The target is a RidA family protein from Alphaproteobacteria.

Target sequence: MNADDPLASEAVDADGIAAPFGAYSQAVIAPSGRRLMVFSGRLGVAADGSCPQGVRAQAELILRDIDLLLRAAGGDRSDVLRLSAFVTERAHMGDYMKARDAWVSDLDPLPASTLMIVSGFTRPEFLVEIEALAALR

Starting binder sequence: SEREAKRAEYRERIAANKGYIRQAKALLAVLRAEFAVVREAFEAARGGSGERRQGLRYELDDLRDQIDDTEAILQNSQNGLEIFQRKLRET

Modelled complex:
Amino acid sequence: MNADDPLASEAVDADGIAAPFGAYSQAVIAPSGRRLMVFSGRLGVAADGSCPQGVRAQAELILRDIDLLLRAAGGDRSDVLRLSAFVTERAHMGDYMKARDAWVSDLDPLPASTLMIVSGFTRPEFLVEIEALAALR
Amino acid sequence: SEREAKRAEYRERIAANKGYIRQAKALLAVLRAEFAVVREAFEAARGGSGERRQGLRYELDDLRDQIDDTEAILQNSQNGLEIFQRKLRET
């Protein structure tokens, strides 16, 4: 029924390139006429200033903040084109991916994804930073 | 049909993720066996040459990085498999 929804983003793939590892799109095209929403990178700090322990809890907090920002702008997570994430250790990638996958699992298309390992952030307890790129109506 | 195209995509993603899972499991077995061998050599070198022990420590650190990377690929591919299997059932 909604296969031709003119408001839906489009996933793009190509013959001859390696398949994605897991649940993300190779590329995503926003529909014509959308307004670009560019997020600052977010760290795992709650409104009361606390930082939850562990990369998964921090990622879940950040993704909840992204949901709140999207809602404040009149959108939702289906408007996200890309999630870019940065973790401080290789061992953190799996727990970040669990949080990401739960957050995106019902989306179609799935957002594009970047994941990098970096040396650190502004405070040593921050284990992950996530930024989004979205296209709003 | 659009439905058949999406189902074909999901089947391809399922197959790809199954392939990545197999490859990651095979590589982990090799890396863990190599890690055990190098760790044993590192322990046996206790009290010996500092240069040799430091070399073995660098090998252990590198193997740990490779194991962590491979475990992340495995987890990501297992999650992807589950997601696309669900999408196929719902399509």

All structures and outcomes here are computed rather than measured, with each effect judged by comparing predicted interfaces.

## Trial 1: D69E

Does D69E disrupt the binder's association with the target?

Result: No, predicted association is about the same as for the template, meaning the best design so far. Asp69, on the binder's second helix, forms a salt bridge with target Arg90. The longer glutamate keeps the charge but only grazes that arginine, suggesting that the bridge is dispensable. The template keeps Asp69.

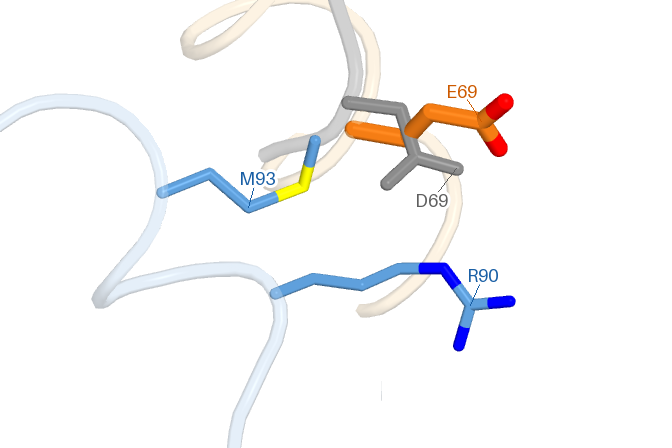
D69E near target Arg90 and Met93, with the old side chain gray, the new one orange and target residues blue. Each close-up shows one of several predicted models, with close polar atoms joined by dashes; the discussion ignores those that don't recur across predictions.

## Trial 2: D69N

Does D69N favor binding or disfavor it?

Result: Neither, the prediction suggests. Asparagine resembles aspartate in size but has no charge, so the salt bridge disappears and only a faint contact with target Arg90 remains. The binder apparently does not depend on this charge. The template stays.

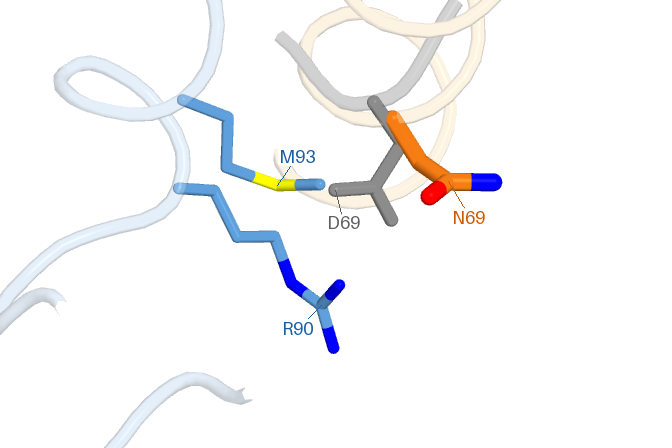
D69N beside target Arg90 and Met93.

## Trial 3: G80L

May I ask whether G80L is bad news for binding?

Result: Yes, the prediction is very bad news. Gly80, in the binder's second helix, lightly brushes the target loop at Gly22 and Ala23. With leucine, the binder cannot be placed reliably. Glycine's lack of a side chain probably lets the helix approach closely, leaving no room for a branched group. Gly80 stays.

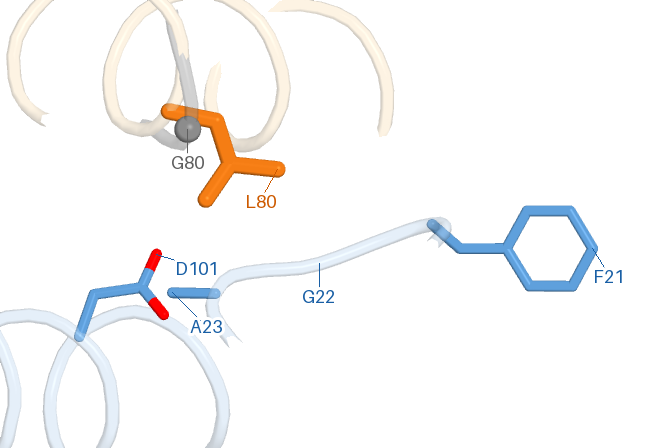
G80L with target Phe21, Gly22, Ala23 and Asp101.

## Trial 4: R13A

Imagine a binder that differs from the template only by R13A. How would its affinity compare?

Result: Its predicted affinity is lower. From the first helix, binder Arg13 lies against target Pro20 and hydrogen-bonds to the backbone of Gly22 and Tyr24. Alanine has neither the reach nor the donor groups for this, which may explain why its placement on the target is uncertain. Arg13 is retained.

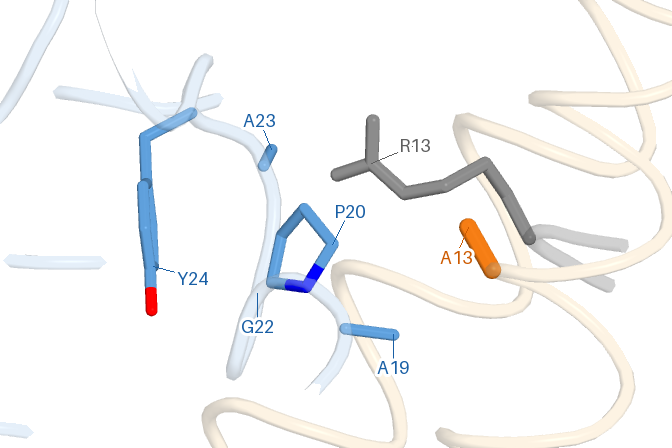
R13A facing target Ala19, Pro20, Gly22, Ala23 and Tyr24.

## Trial 5: I73V

Does I73V reduce binding to the target?

Result: No, predicted binding holds. Ile73, on the binder's second helix, rests against target Phe21, whereas valine, one carbon smaller, makes no consistent target contact. Binder Tyr20 and Asn76 also touch that phenylalanine in the template and may cushion the loss. With nothing gained, Ile73 stays.

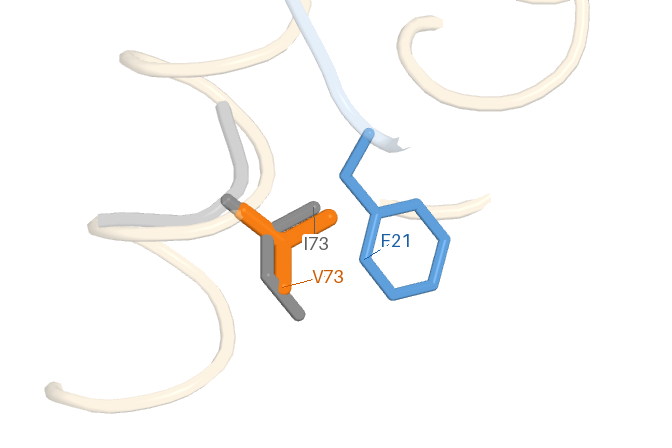
I73V next to target Phe21.

## Trial 6: R13D/D69E

Could you assess whether R13D/D69E makes a better or a worse binder?

Result: A far worse one is predicted, with no dependable binding arrangement. D69E alone was neutral, so suspicion falls on R13D, although it is not tested separately. A short, negative aspartate cannot donate the hydrogen bonds that binder Arg13 gives the target's loop backbone. Neither mutation is kept.

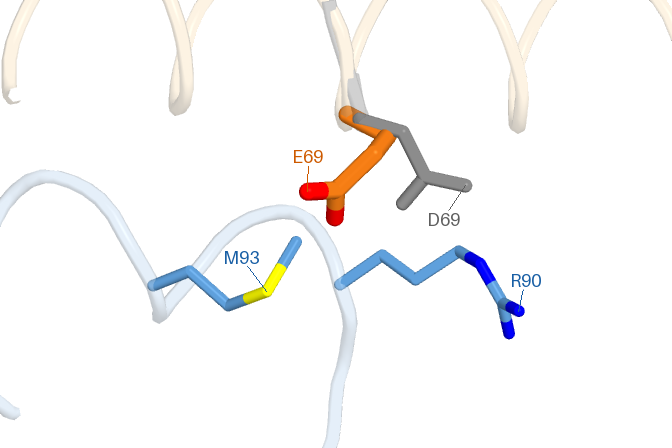
D69E near target Arg90 and Met93, with the variant laid onto the template's pose.

## Trial 7: K6I/I83W

Does K6I/I83W disrupt association with the target?

Result: Yes, severely in the prediction, which leaves the binder's position unresolved. In the template, first-helix Lys6 forms a salt bridge with target Asp108, and second-helix Ile83 sits against target Asp101 and Ser105. Isoleucine cannot make the bridge, and tryptophan may be too bulky for its site. Either could be responsible, and both are dropped.

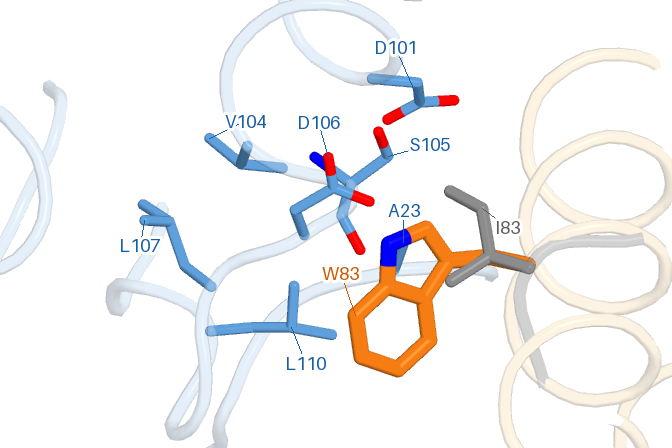
I83W among target Ala23, Asp101, Ser105 and Leu110, with the variant overlaid on the template's pose.

## Trial 8: G80S/K87L

Is binding favored or disfavored by G80S/K87L?

Result: Strongly disfavored, by prediction, and no clear pose emerges. Binder Lys87, late in the second helix, hydrogen-bonds to the backbone of target Ser105 and Leu107, which leucine's side chain cannot do. Serine may also crowd the target loop beside binder position 80. The two effects cannot be separated, and the template stands.

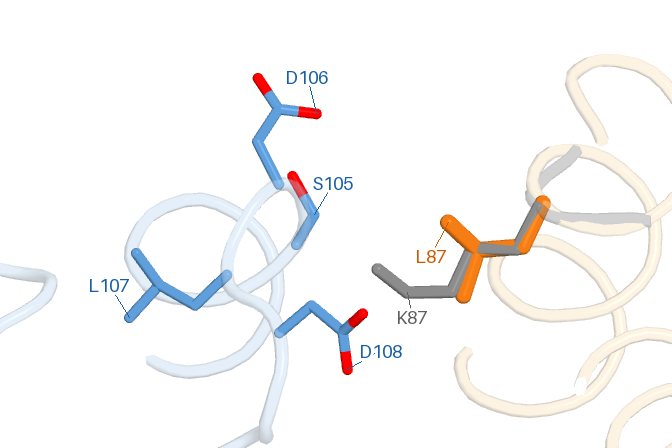
K87L by target Ser105, Asp106, Leu107 and Asp108, with the variant placed in the template's pose.

## Trial 9: A16E/R86T

If I may ask, is A16E/R86T bad news for binding?

Result: Yes, predicted binding weakens, and the docking becomes doubtful. Binder Ala16, on the first helix, only skims target Ala19, so glutamate may add unwelcome bulk and charge. Second-helix Arg86 pairs with target Asp106 and hydrogen-bonds to the Ser105 backbone, contacts that a short, neutral threonine is unlikely to replace. Both mutations are suspects, and neither is kept.

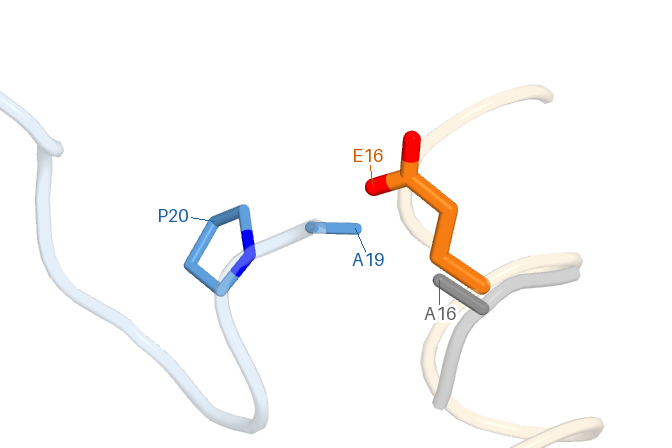
A16E beside target Ala19 and Pro20.

## Trial 10: Y10M/F84A

Suppose the template changes only by Y10M/F84A. How would its affinity compare?

Result: Much lower affinity is predicted, without a trustworthy pose. Binder Tyr10, on the first helix, has just a marginal contact with target Asp108, while second-helix Phe84 leans on target Leu110. Shrinking that ring to a methyl group plausibly removes useful hydrophobic contact, but Y10M may contribute too. Both aromatic residues stay.

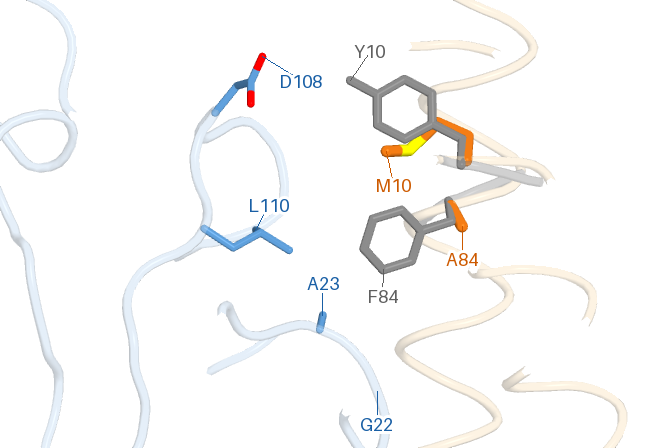
F84A and Y10M with target Gly22, Ala23, Asp108 and Leu110, the variant superimposed on the template's pose.

## Trial 11: D69E/G80L

Does D69E/G80L reduce binding?

Result: Yes, predicted binding drops sharply, and the binder again has no reliable placement. Separately, D69E was neutral and G80L very damaging. Leucine crowding target Gly22 and Ala23 is therefore the likely cause, and glutamate near target Arg90 offers no rescue. The template is unchanged.

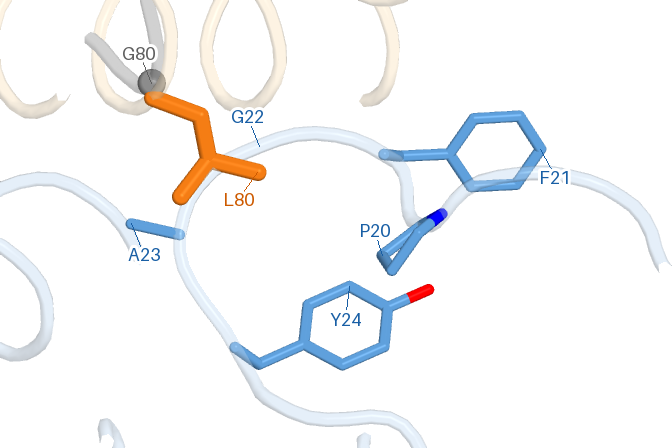
G80L against the target loop from Pro20 to Tyr24, with the variant laid onto the template's pose.

## Trial 12: A16L

Would you judge whether A16L gives a better or a worse binder?

Result: A worse binder is predicted, its orientation uncertain. Leucine does not usefully extend the light contact between binder Ala16 and target Ala19. Together with the earlier glutamate variant, this suggests that the position prefers a small side chain, though no dependable structure shows a clash. Ala16 stays.

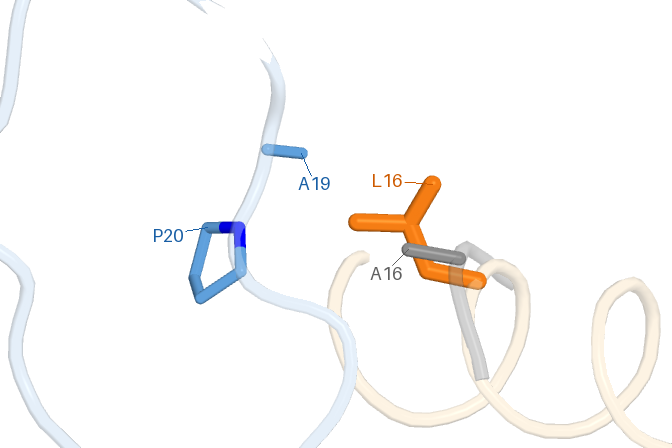
A16L beside target Ala19 and Pro20.

## Trial 13: E9K/I73L

Does E9K/I73L disrupt the binder's association with the target?

Result: No, it promotes predicted association. Binder position 9, on the first helix, has no consistent target contact before or after, and Leu73 meets target Phe21 as isoleucine did.

The contacts shift elsewhere. Binder Ser77 gains a hydrogen bond to the target's Phe21 backbone as Asn76 loses one, and binder Phe84 reaches target Ala23. Binder Asn17 loses its hydrogen bond to target Gly22, and binder Asp68 slips off target Arg90. Leucine's different branching may reseat the helix, but neither mutation can be credited alone. Both enter the template.

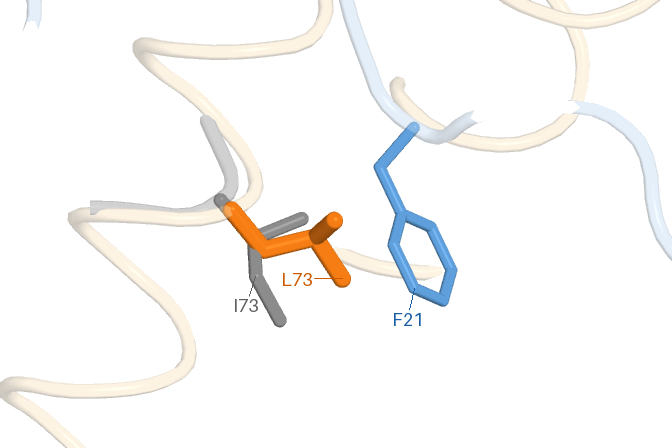
I73L next to target Phe21.

## Trial 14: N17M

Does N17M favor or disfavor binding?

Result: It favors predicted binding. Asn17, on the binder's first helix, now only grazes target Pro20, Phe21 and Gly22. Methionine settles against Phe21 and Gly22, and its flexible, nonpolar chain probably suits this surface better than an amide that has lost its partner.

Meanwhile, binder Arg13 trades its hydrogen bond to target Tyr24 for a salt bridge with target Asp13, and binder Asp68 gains contact with target Arg90 and Ala91. Met17 is carried forward.

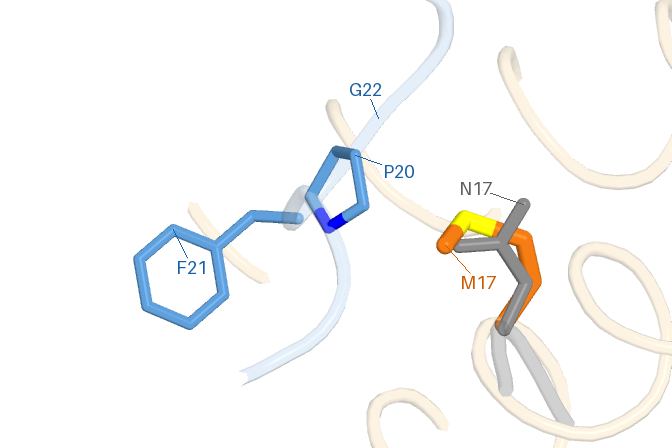
N17M facing target Pro20, Phe21 and Gly22.

## Trial 15: A33P/D65N

Might I ask whether A33P/D65N is bad news for binding?

Result: No, the prediction is good news. Binder position 33, in the first helix, makes no lasting target contact as alanine or proline. On the second helix, Asn65 still lies against target Arg90 but gives up the salt bridge that Asp65 makes in the template. Binder Phe84 also gains contact with target Gly22. These changes do not clearly explain the improvement or assign it to one mutation. Both join the template.

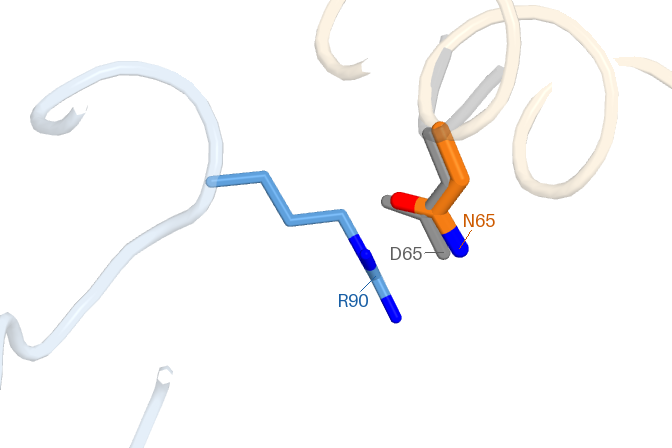
D65N beside target Arg90.

## Trial 16: K9E/D68Y

Picture the template altered only by K9E/D68Y. How would its affinity compare?

Result: Predicted affinity is far lower, and the binder adopts a different pose. In the template, binder Lys9 has by now formed a salt bridge with target Asp13, and second-helix Asp68 rests against target Arg90 and Ala91. In the variant, Glu9 sits near the like-charged target Asp108, and Tyr68 contacts target Arg64 instead. Charge reversal, added bulk or both may displace the binder. Neither mutation is kept.

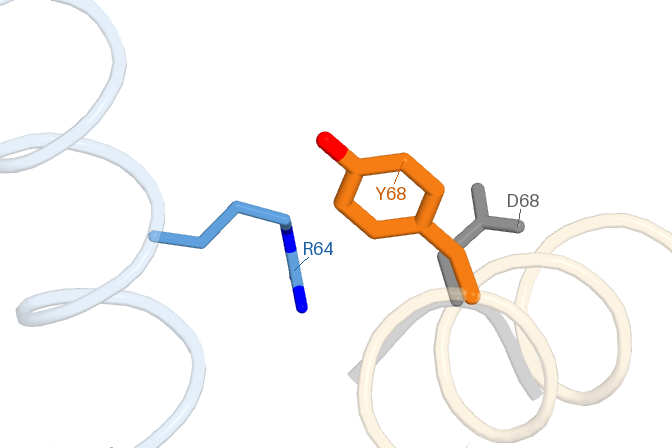
D68Y near target Arg64, with the old binder laid onto the new pose.

## Trial 17: L73V/I83V

Does L73V/I83V reduce binding to the target?

Result: Yes, greatly, according to the prediction. Binder Val73 loses leucine's contact with target Phe21, while Val83 keeps target Ala23 but no longer reaches Asp101 or Ser105. Binder Arg86 gains contact with target Ser105, but binder Asn65, Asp68 and Gln75 lose target Arg90, Ala91 and Lys98, respectively.

Shortening both side chains seems to loosen the second helix's fit. Val73 was tolerated earlier, which casts suspicion on I83V or the combination, but the template has since changed. Leu73 and Ile83 stay.

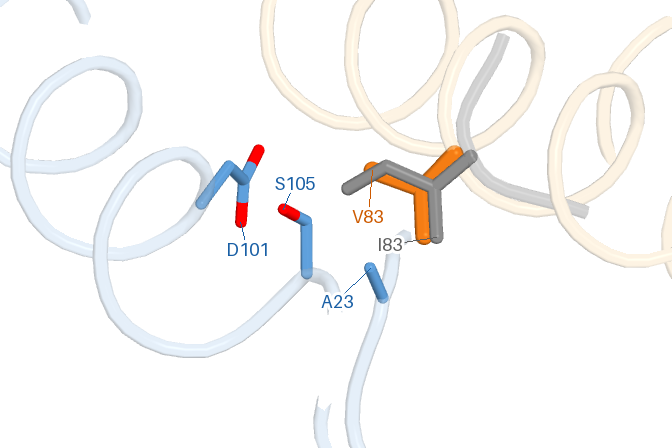
I83V with target Ala23, Asp101 and Ser105.

## Trial 18: N79K

Could you say whether N79K makes this a better or a worse binder?

Result: A much worse one in the prediction, with no settled pose. Asn79, on the binder's second helix, fits against target Asp101 and hydrogen-bonds to it. Lysine might seem a good partner for aspartate, but it may be too long here, and nearby target Lys98 could repel it. Asn79 stays.

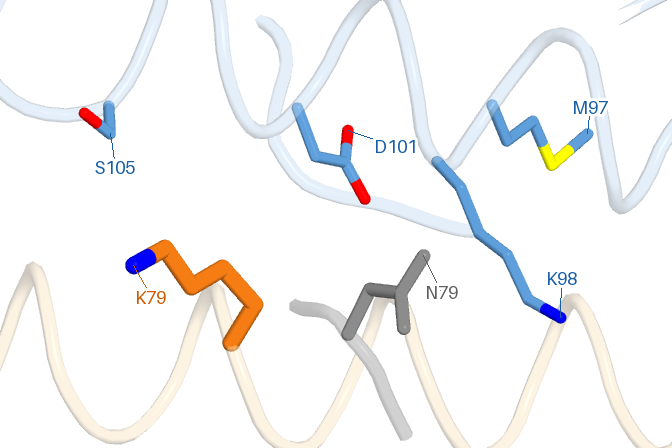
N79K among target Met97, Lys98, Asp101 and Ser105.

## What the target wants

The best design carries E9K/N17M/A33P/D65N/I73L. Its predicted binding is far better than the starting binder's, and its interface is modelled with confidence.

Final binder sequence: SEREAKRAKYRERIAAMKGYIRQAKALLAVLRPEFAVVREAFEAARGGSGERRQGLRYELDDLRNQIDDTEALLQNSQNGLEIFQRKLRET

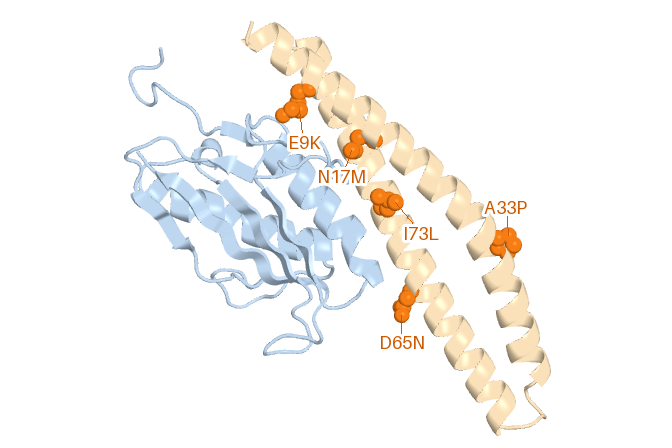
The final complex, with the target pale blue, the binder pale orange and side chains that differ from the start as orange spheres.

The predictions favor nonpolar cover for the target's Ala19 to Ala23 loop, supplied by binder Met17, Tyr20, Leu73 and Phe84, the last also reaching target Leu110. Tyr20 is untested, and the evidence for Leu73 and Phe84 comes from paired mutations. Beside this loop, the predictions favor a long, positive Arg13 and small residues at binder positions 16 and 80.

Along the target's helical surface, they favor a compact amide at binder position 79 for Asp101 and a medium-sized hydrophobic residue at 83. Binder Lys6 and Lys9 pair with target Asp108 and Asp13, and Lys87 bonds to the target backbone, though none of these lysines is tested alone. Salt bridges from binder position 65 or 69 to target Arg90 appear individually optional.

The clearest changes to avoid are leucine at binder position 16 or 80, lysine at 79 and loss of Arg13. Paired mutations also argue, less directly, against large rings at 68 or 83, shrinking 83 or 84, and replacing Arg86.